# Reading a nanobody interface with a PqqD family protein

How can a binder cover greasy side chains while satisfying the charges and backbone groups beside them? This site on a PqqD family protein from unclassified Candidatus Rokubacteria mixes hydrophobic helix surfaces, acidic residues and exposed backbone. All structures and binding outcomes here are computed predictions, not experimental measurements.

Target sequence: MILSKSPATAWRVIEGEAVILSLDTKVFRGLNAVGSRVWELIDGRRSVDEIVTEIVGEFEVAPEVATRDVGTFVAELLEKRLVTAAPP

Starting nanobody: DVQLVESGGGLVQAGGSLRLSCAASGFTIRYATMYWGRQAPGKGREWVSGIMDNGGKTAYASSVKGRFTISRDNAKNTLYLQMNNLKPEDTALYYCAKGPFGWWGDPDYWGQGTQVTVSS

Backbone model:
């Protein structure tokens, strides 16, 4: 599954942290630094596992912790329809 | 599994000091917003202090500002609350909490707490 940002979102990065507006729901949401990096990596070219690999390489985090936390976070992004998934 | 285990509470005379610890496991506190809260007997939970993930900016409730200091040791995955000039009204169960991974937002996990009792 390859992840892309939903075309129904607008976002802006302010001081390294993303702020996302859902154009469907009009809900405003902020991401912290690690969440903003995950958001950046969601570019239509990566799976969740590839994003986890990037996060483990850039942050001081155990791979199993990153797998759980990134996986949960991406599931939340999908649930809120901020991100879409497609077969490779 | 996420766990937050507070320690360092106890009985102390008014004007005294304590340092509380919150040992975290199952996540990395460096990348989370972390909080201290407290609950006095028969009262609701009160926010005490927070420390941001990025940049480590801190915030305090007005009732404790200037007396309490939040900090963390990322290598030990441990959050601290240094409490100085304690008053009887500071008597409470003190607990730490973590913000959600990736999001700005309210805490999604809470420790069980450590009791602080300040005698006059």
């Amino acid at each position: 599954m390859i992840l892309s940002k939903s075309p129904a979102t607008a976002w802006r990065v302010i001081e390294g942290e993303a702020v996302i507006l859902s154009l469907d729901t009009k809900v405003f949401r902020g991401l912290n630094a690690v969440g903003s990096r995950v958001w950046e990596l969601i570019d239509g070219r990566r799976s969740v596992d590839e994003i986890v690999t990037e996060i483990v390489g850039e942050f001081e985090v155990a791979p199993e912790v990153a797998t759980r936390d990134v996986g949960t976070f991406v599931a939340e992004l999908l649930e809120k329809r901020l991100v879409t998934a497609a077969p490779p | 599994d996420v766990q937050l285990v507070e320690s360092g509470g106890g009985l102390v005379q008014a004007g005294g000091s304590l340092r509380l610890s919150c040992a975290a496991s199952g996540f990395t506190i460096r990348y989370a917003t972390m909080y201290w809260g407290r609950q006095a007997p028969g009262k609701g939970r009160e926010w005490v202090s927070g420390i941001m993930d990025n940049g480590g900016k801190t915030a305090y409730a007005s009732s404790v500002k200037g007396r309490f200091t939040i900090s963390r040791d990322n290598a030990k995955n441990t959050l601290y609350l240094q409490m100085n000039n304690l008053k009887p009204e500071d008597t409470a169960l003190y607990y730490c909490a973590k913000g959600p991974f990736g999001w700005w937002g309210d805490p999604d996990y809470w420790g069980q707490g450590t009791q602080v009792t300040v005698s006059s």

Numbering is sequential along each chain. Each round edits the reference, meaning the best nanobody so far, and is compared with it.

## CDR1 and the CDR3 backbone

Round 1. What does Y31I/D108E, in CDR1 and CDR3, do?

Prediction: It outperforms the start in silico and becomes the reference. Binder Ile31 trades tyrosine's contacts with target Glu60 for Val34 and Val61, keeping Phe59. An aliphatic group plausibly suits this greasy patch. Binder position 108 makes no lasting contact either way, but the edits are not separated.

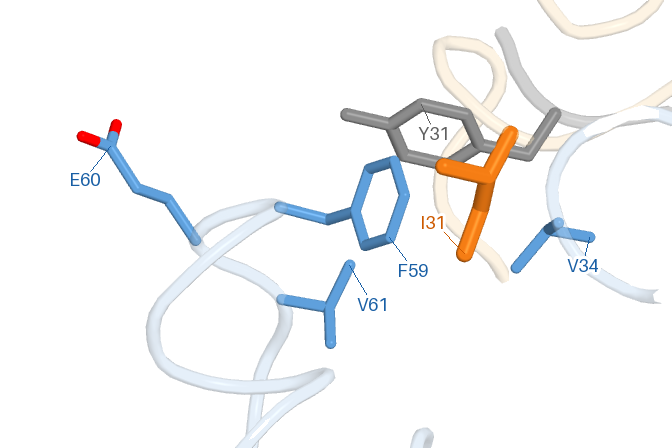
Y31I beside target Val34, Phe59, Glu60 and Val61, with the old side chain gray, the new orange and target residues blue. Each close-up shows one of several predicted models, with close polar atoms joined by dashes; the text counts only contacts that most of the models share.

Round 2. How does P100S/G102E in CDR3 fare?

Prediction: The pair underperforms in silico. Binder Ser100 gains a backbone hydrogen bond to target Asn32, but binder Gly102's bond to that residue disappears. The new glutamate pairs with target Arg29 while approaching Glu76, so repulsion may add to the cost.

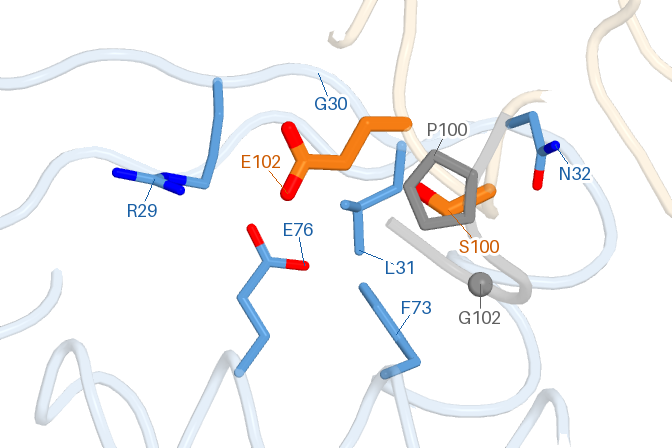
P100S/G102E near target Arg29, Asn32 and Glu76, with the old binder overlaid on the new pose.

Round 3. What happens when W104S shrinks a CDR3 side chain?

Prediction: Serine outperforms tryptophan in silico and is carried forward. Binder Ser104 keeps the hydrogen bonds to the backbone of target Gly30 and Leu31, while shedding packing against Glu17, Val19, Leu31 and Asn32. These contacts do not explain the gain.

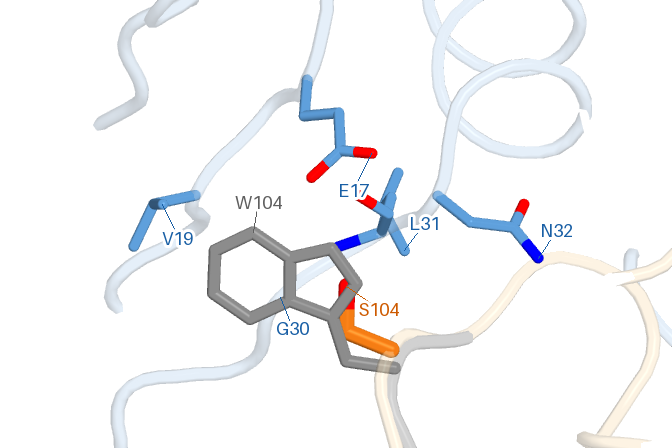
W104S beside target Glu17, Gly30 and Leu31.

## CDR2 and its neighboring loops

Round 4. What follows from D53M/K57Y in CDR2?

Prediction: It underperforms in silico by a wide margin. Binder Asp53 hydrogen-bonds to the backbone of target Ala33 and Val34, whereas methionine only rests against them and Phe59. Binder Tyr57 also forfeits lysine's salt bridge to target Glu15. Either polar loss could matter.

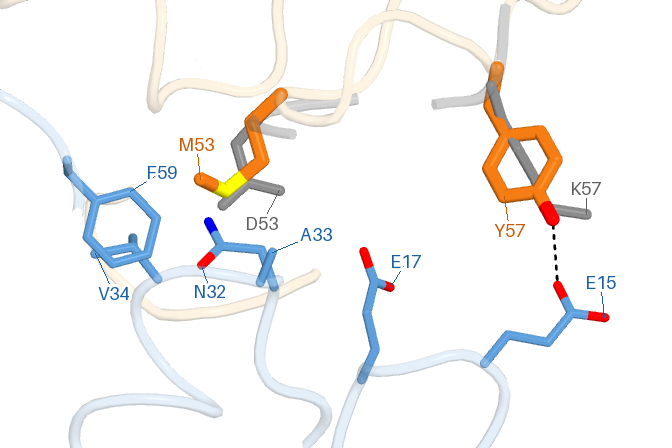
D53M/K57Y near target Glu15, Ala33 and Val34.

Round 5. How does CDR3 respond to F101M/S104D?

Prediction: This variant underperforms in silico. Binder Phe101 lies against target Val34, Asp69, Val70 and Phe73, and methionine loses Val70 and Phe73. Binder Asp104 puts negative charge near target Glu17. Reduced hydrophobic cover and repulsion are both plausible causes.

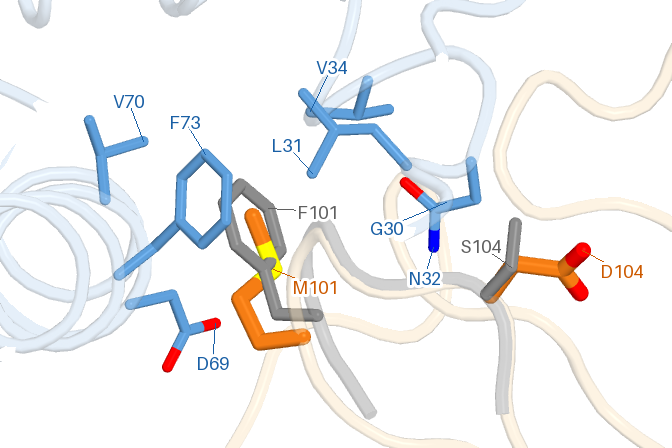
F101M/S104D with target Gly30, Val34, Val70 and Phe73.

Round 6. What does a larger CDR1 ring, F27W, do?

Prediction: In silico, tryptophan underperforms phenylalanine. Either ring only grazes target Arg68, but binder Gly26, Thr28 and Arg30 lose contacts with target Arg68, Val61 and Phe59, respectively. The bulk may displace the loop.

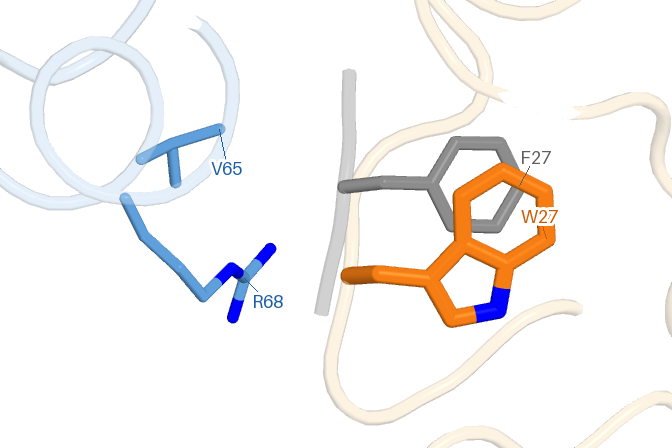
F27W near target Val65 and Arg68.

Round 7. Where does G26D/D53R rank?

Prediction: It greatly underperforms the reference in silico. Binder Asp26 adds a salt bridge to target Arg68, but binder Arg53 loses aspartate's hydrogen bonds, and binder Lys57 loses its pairing with target Glu15. The CDR2 losses appear to outweigh the new bridge.

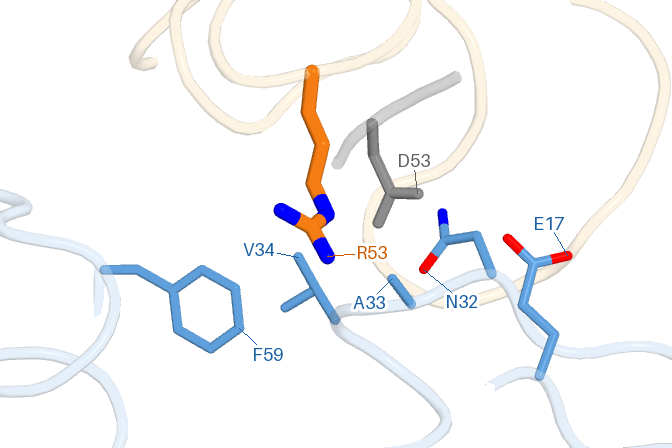
D53R beside target Ala33, Val34 and Phe59.

Round 8. What about F27N/D53L?

Prediction: The combination underperforms heavily in silico. Binder Asn27, like phenylalanine, only brushes the target. Binder Leu53 still meets target Ala33 and Val34, but its side chain cannot hydrogen-bond, suggesting that filling aspartate's space is insufficient. Several CDR1 contacts also vanish.

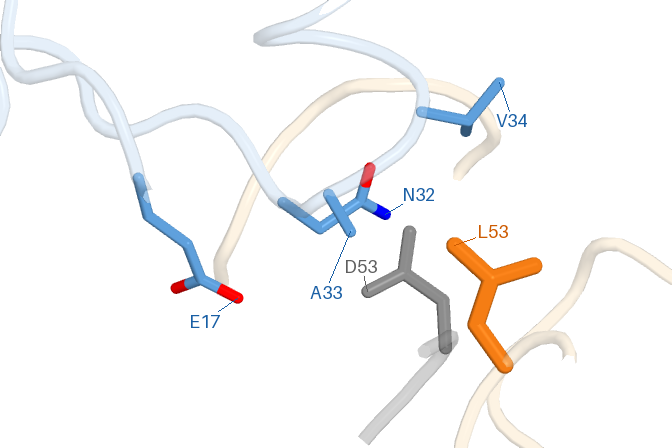
D53L with target Asn32, Ala33 and Val34.

Round 9. How does R30K/D53F compare?

Prediction: In silico it underperforms by far. Binder Lys30 retains arginine's bond to the backbone of target Phe59 but drops the Glu60 salt bridge. Binder Phe53 contacts target Ala33, Val34 and Phe59 without hydrogen bonds, probably leaving backbone groups unsatisfied.

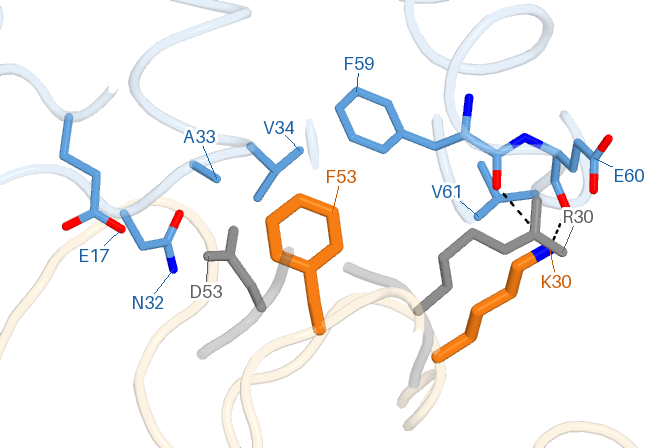
R30K/D53F near target Ala33, Val34, Phe59 and Glu60.

## The target's Gly30 strand and Val34–Phe59 patch

Round 10. What comes of I31T/S104K?

Prediction: It outperforms the reference in silico, and both edits are kept. Binder Lys104 extends beyond serine to lie along target Glu17, Leu31 and Asn32, forming a salt bridge with Glu17. Binder Thr31 holds target Val34 and Phe59 but releases Val61. Charge pairing may help, though neither edit is isolated.

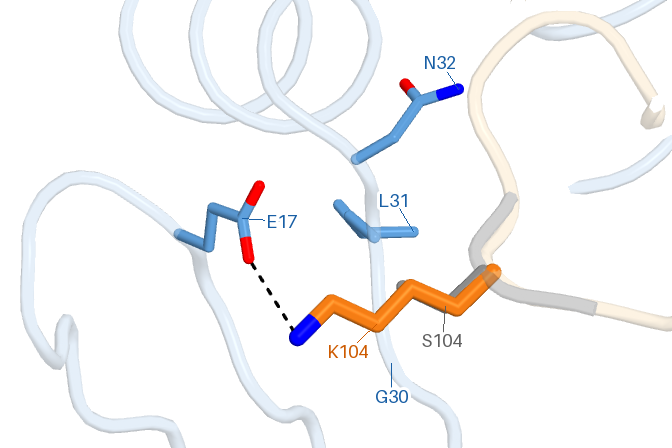
S104K beside target Glu17, Gly30, Leu31 and Asn32.

Round 11. What is the effect of T28M/D53F?

Prediction: The design underperforms sharply in silico. Binder Met28 gives up threonine's contact with target Val61. Binder Phe53 touches target Ala33 and Phe59, but the ring again lacks aspartate's hydrogen bonds, a likely cost.

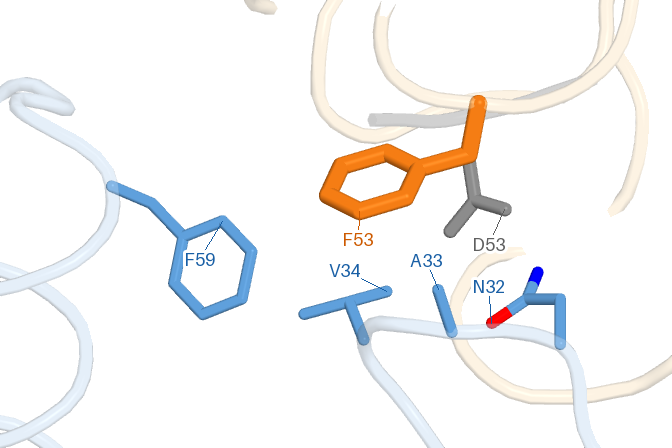
D53F among target Asn32, Ala33, Val34 and Phe59.

Round 12. How does CDR1 take R30H/T31S?

Prediction: These edits underperform greatly in silico. Binder His30 stays against target Phe59 but loses arginine's bond to the Glu58 backbone. Binder Ser31, lacking threonine's methyl group, leaves target Phe59 and scarcely reaches Val34, which may leave the patch poorly covered.

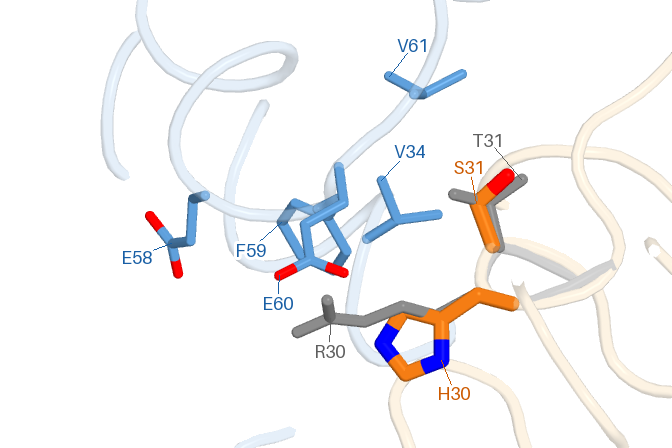
R30H/T31S near target Val34, Glu58 and Phe59.

Round 13. What does K104H do?

Prediction: Histidine roughly matches lysine in silico, so the reference stands. A hydrogen bond to target Glu17 replaces the salt bridge, and backbone pairing with Gly30 persists. A full positive charge therefore seems optional.

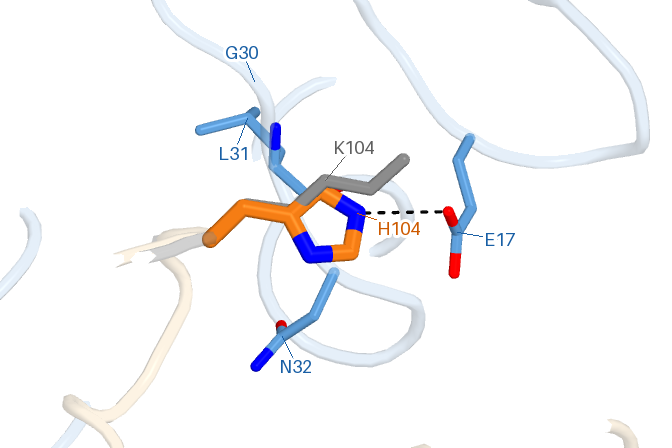
K104H with target Glu17, Gly30 and Leu31.

Round 14. Where does T31Y/D53S land?

Prediction: It underperforms in silico, and the gap is large. Binder Tyr31 bonds to the backbone of target Phe59 but leaves Val34. Binder Ser53 merely skims target Ala33, so a short hydroxyl apparently cannot reproduce the carboxylate's bonds.

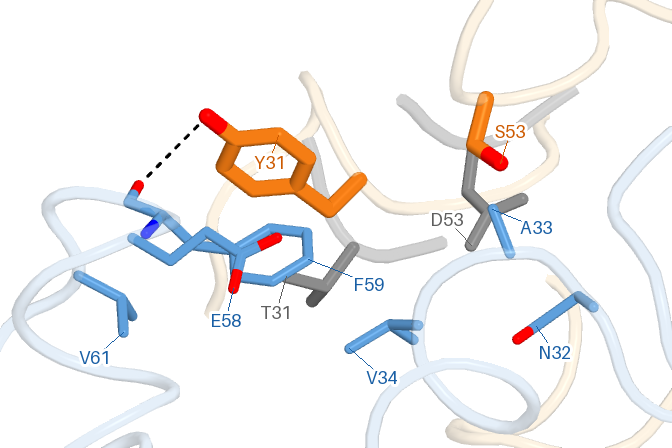
T31Y/D53S beside target Ala33, Val34 and Phe59.

Round 15. What results from T31L/G102M?

Prediction: The pair underperforms severely in silico. Binder Leu31 adds target Val61 and Asp69. Binder Met102 keeps glycine's backbone bond and reaches target Val34, Gly35, Asp69 and Phe73. However, binder Phe101 loses target Val34 and Val70, suggesting that the added bulk crowds it aside.

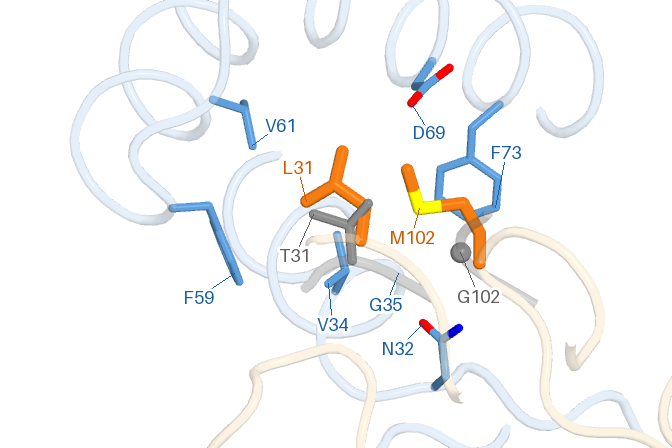
T31L/G102M among target Val34, Val61, Asp69 and Phe73.

Round 16. How does T28S/D53N perform?

Prediction: It underperforms the reference in silico. Binder Ser28 preserves the contact with target Val61, while binder Asn53 loses the bonds to target Ala33 and Val34. Those residues begin a helix, where free backbone NH groups plausibly prefer a carboxylate to a neutral amide.

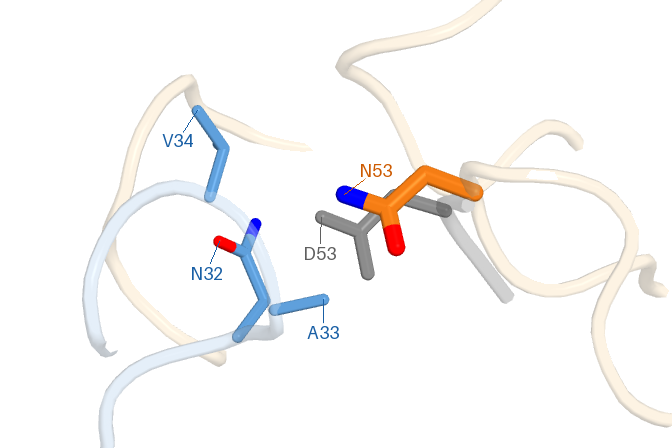
D53N near target Asn32, Ala33 and Val34.

## CDR1 and the surface around target Glu17

Round 17. What happens with G26W/M52N?

Prediction: This variant outperforms in silico and becomes the reference. The backbone of binder Trp26 bonds to target Arg68, which glycine only brushes in the preceding reference. Binder Asn52, like methionine, hardly meets target Glu17, and binder Asn54 regains target Ala33. Neither edit can be credited alone.

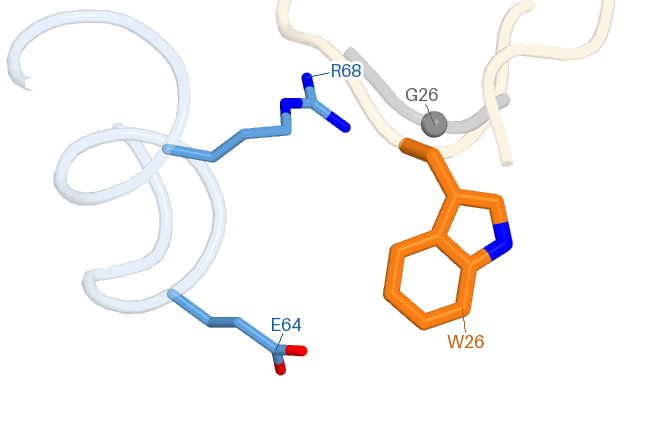
G26W beside target Glu64 and Arg68.

Round 18. How does T31W compare?

Prediction: Tryptophan underperforms threonine in silico. It keeps target Val34 and Phe59, adds Ile55, Val61, Val65 and Ala66, and hydrogen-bonds to Asp69. The contacts leave the decline unexplained, and show that a wider footprint need not improve predicted binding.

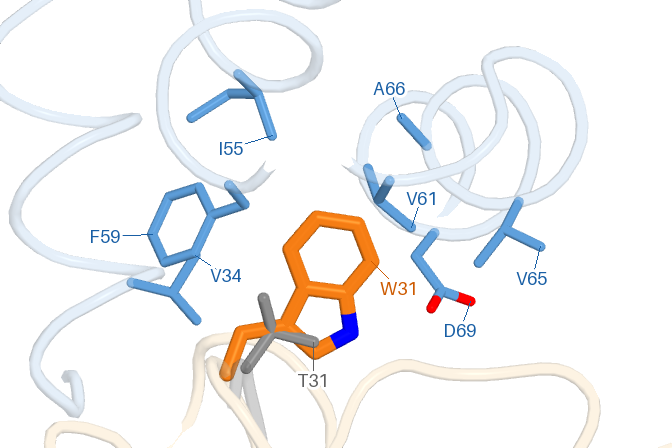
T31W among target Val34, Phe59, Val65 and Asp69.

Round 19. What does I29F/K104W bring?

Prediction: It outperforms the reference in silico and is kept. Binder Trp104 exchanges lysine's salt bridge for a hydrogen bond to target Glu17. Binder position 29 has no persistent target contact before or after. Binder Thr33 and Asn52 gain bonds to target Asn32 and Glu17, respectively, while other CDR1 contacts lapse. Since serine outperforms tryptophan in round 3, the gain may reflect binder Phe29 or the changed surroundings.

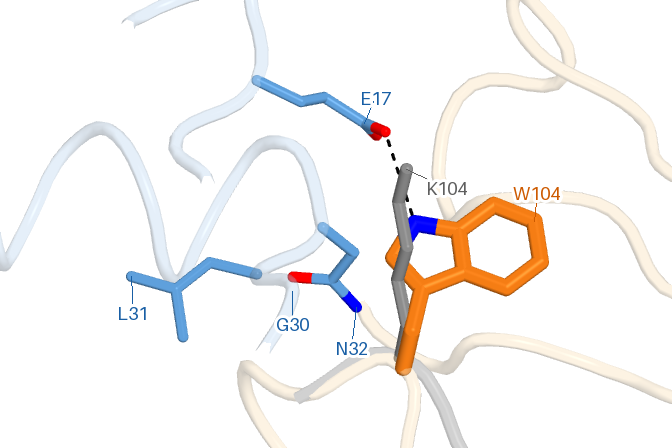
K104W with target Glu17, Gly30, Leu31 and Asn32.

## The whole interface

The round 19 design is the best overall and far outperforms the start in silico, with a confidently predicted interface. It carries G26W/I29F/Y31T/M52N/D108E.

Final nanobody: DVQLVESGGGLVQAGGSLRLSCAASWFTFRTATMYWGRQAPGKGREWVSGINDNGGKTAYASSVKGRFTISRDNAKNTLYLQMNNLKPEDTALYYCAKGPFGWWGDPEYWGQGTQVTVSS

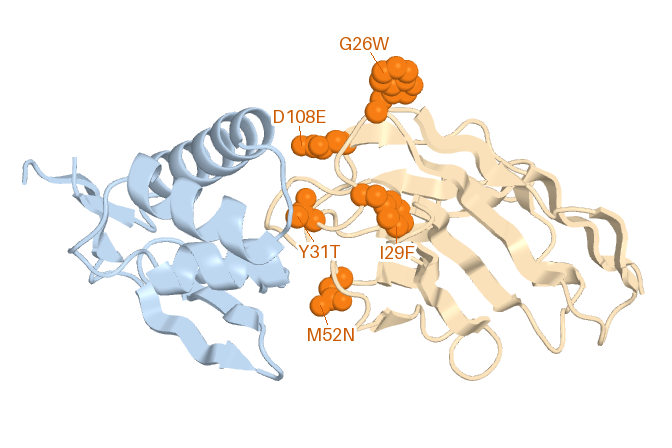
The final complex, with the target pale blue, the binder pale orange and side chains that differ from the start as orange spheres.

The predictions favor aspartate at binder position 53, bonded to the backbone of target Ala33 and Val34 despite nearby Glu17. Every replacement underperforms, although each comes with another edit.

In CDR3, they favor keeping aromatic Phe101 against target Val34, Val70 and Phe73, and compact binder Gly102 paired with target Asn32. Binder Trp103, never edited, covers target Leu31, Phe73 and Leu77 and bonds to Glu76. Binder position 104 consistently pairs with the backbone of target Gly30 and accepts serine, lysine, histidine or tryptophan, depending on context.

At binder position 31, the favored designs place a modest, beta-branched side chain, threonine or isoleucine, against target Val34 and Phe59. The predictions argue against tryptophan at binder positions 27 and 31. From paired edits, they also caution against serine at 31, added bulk at 102, new acids near target Glu17 or Glu76, and above all giving up binder Asp53's hydrogen bonds.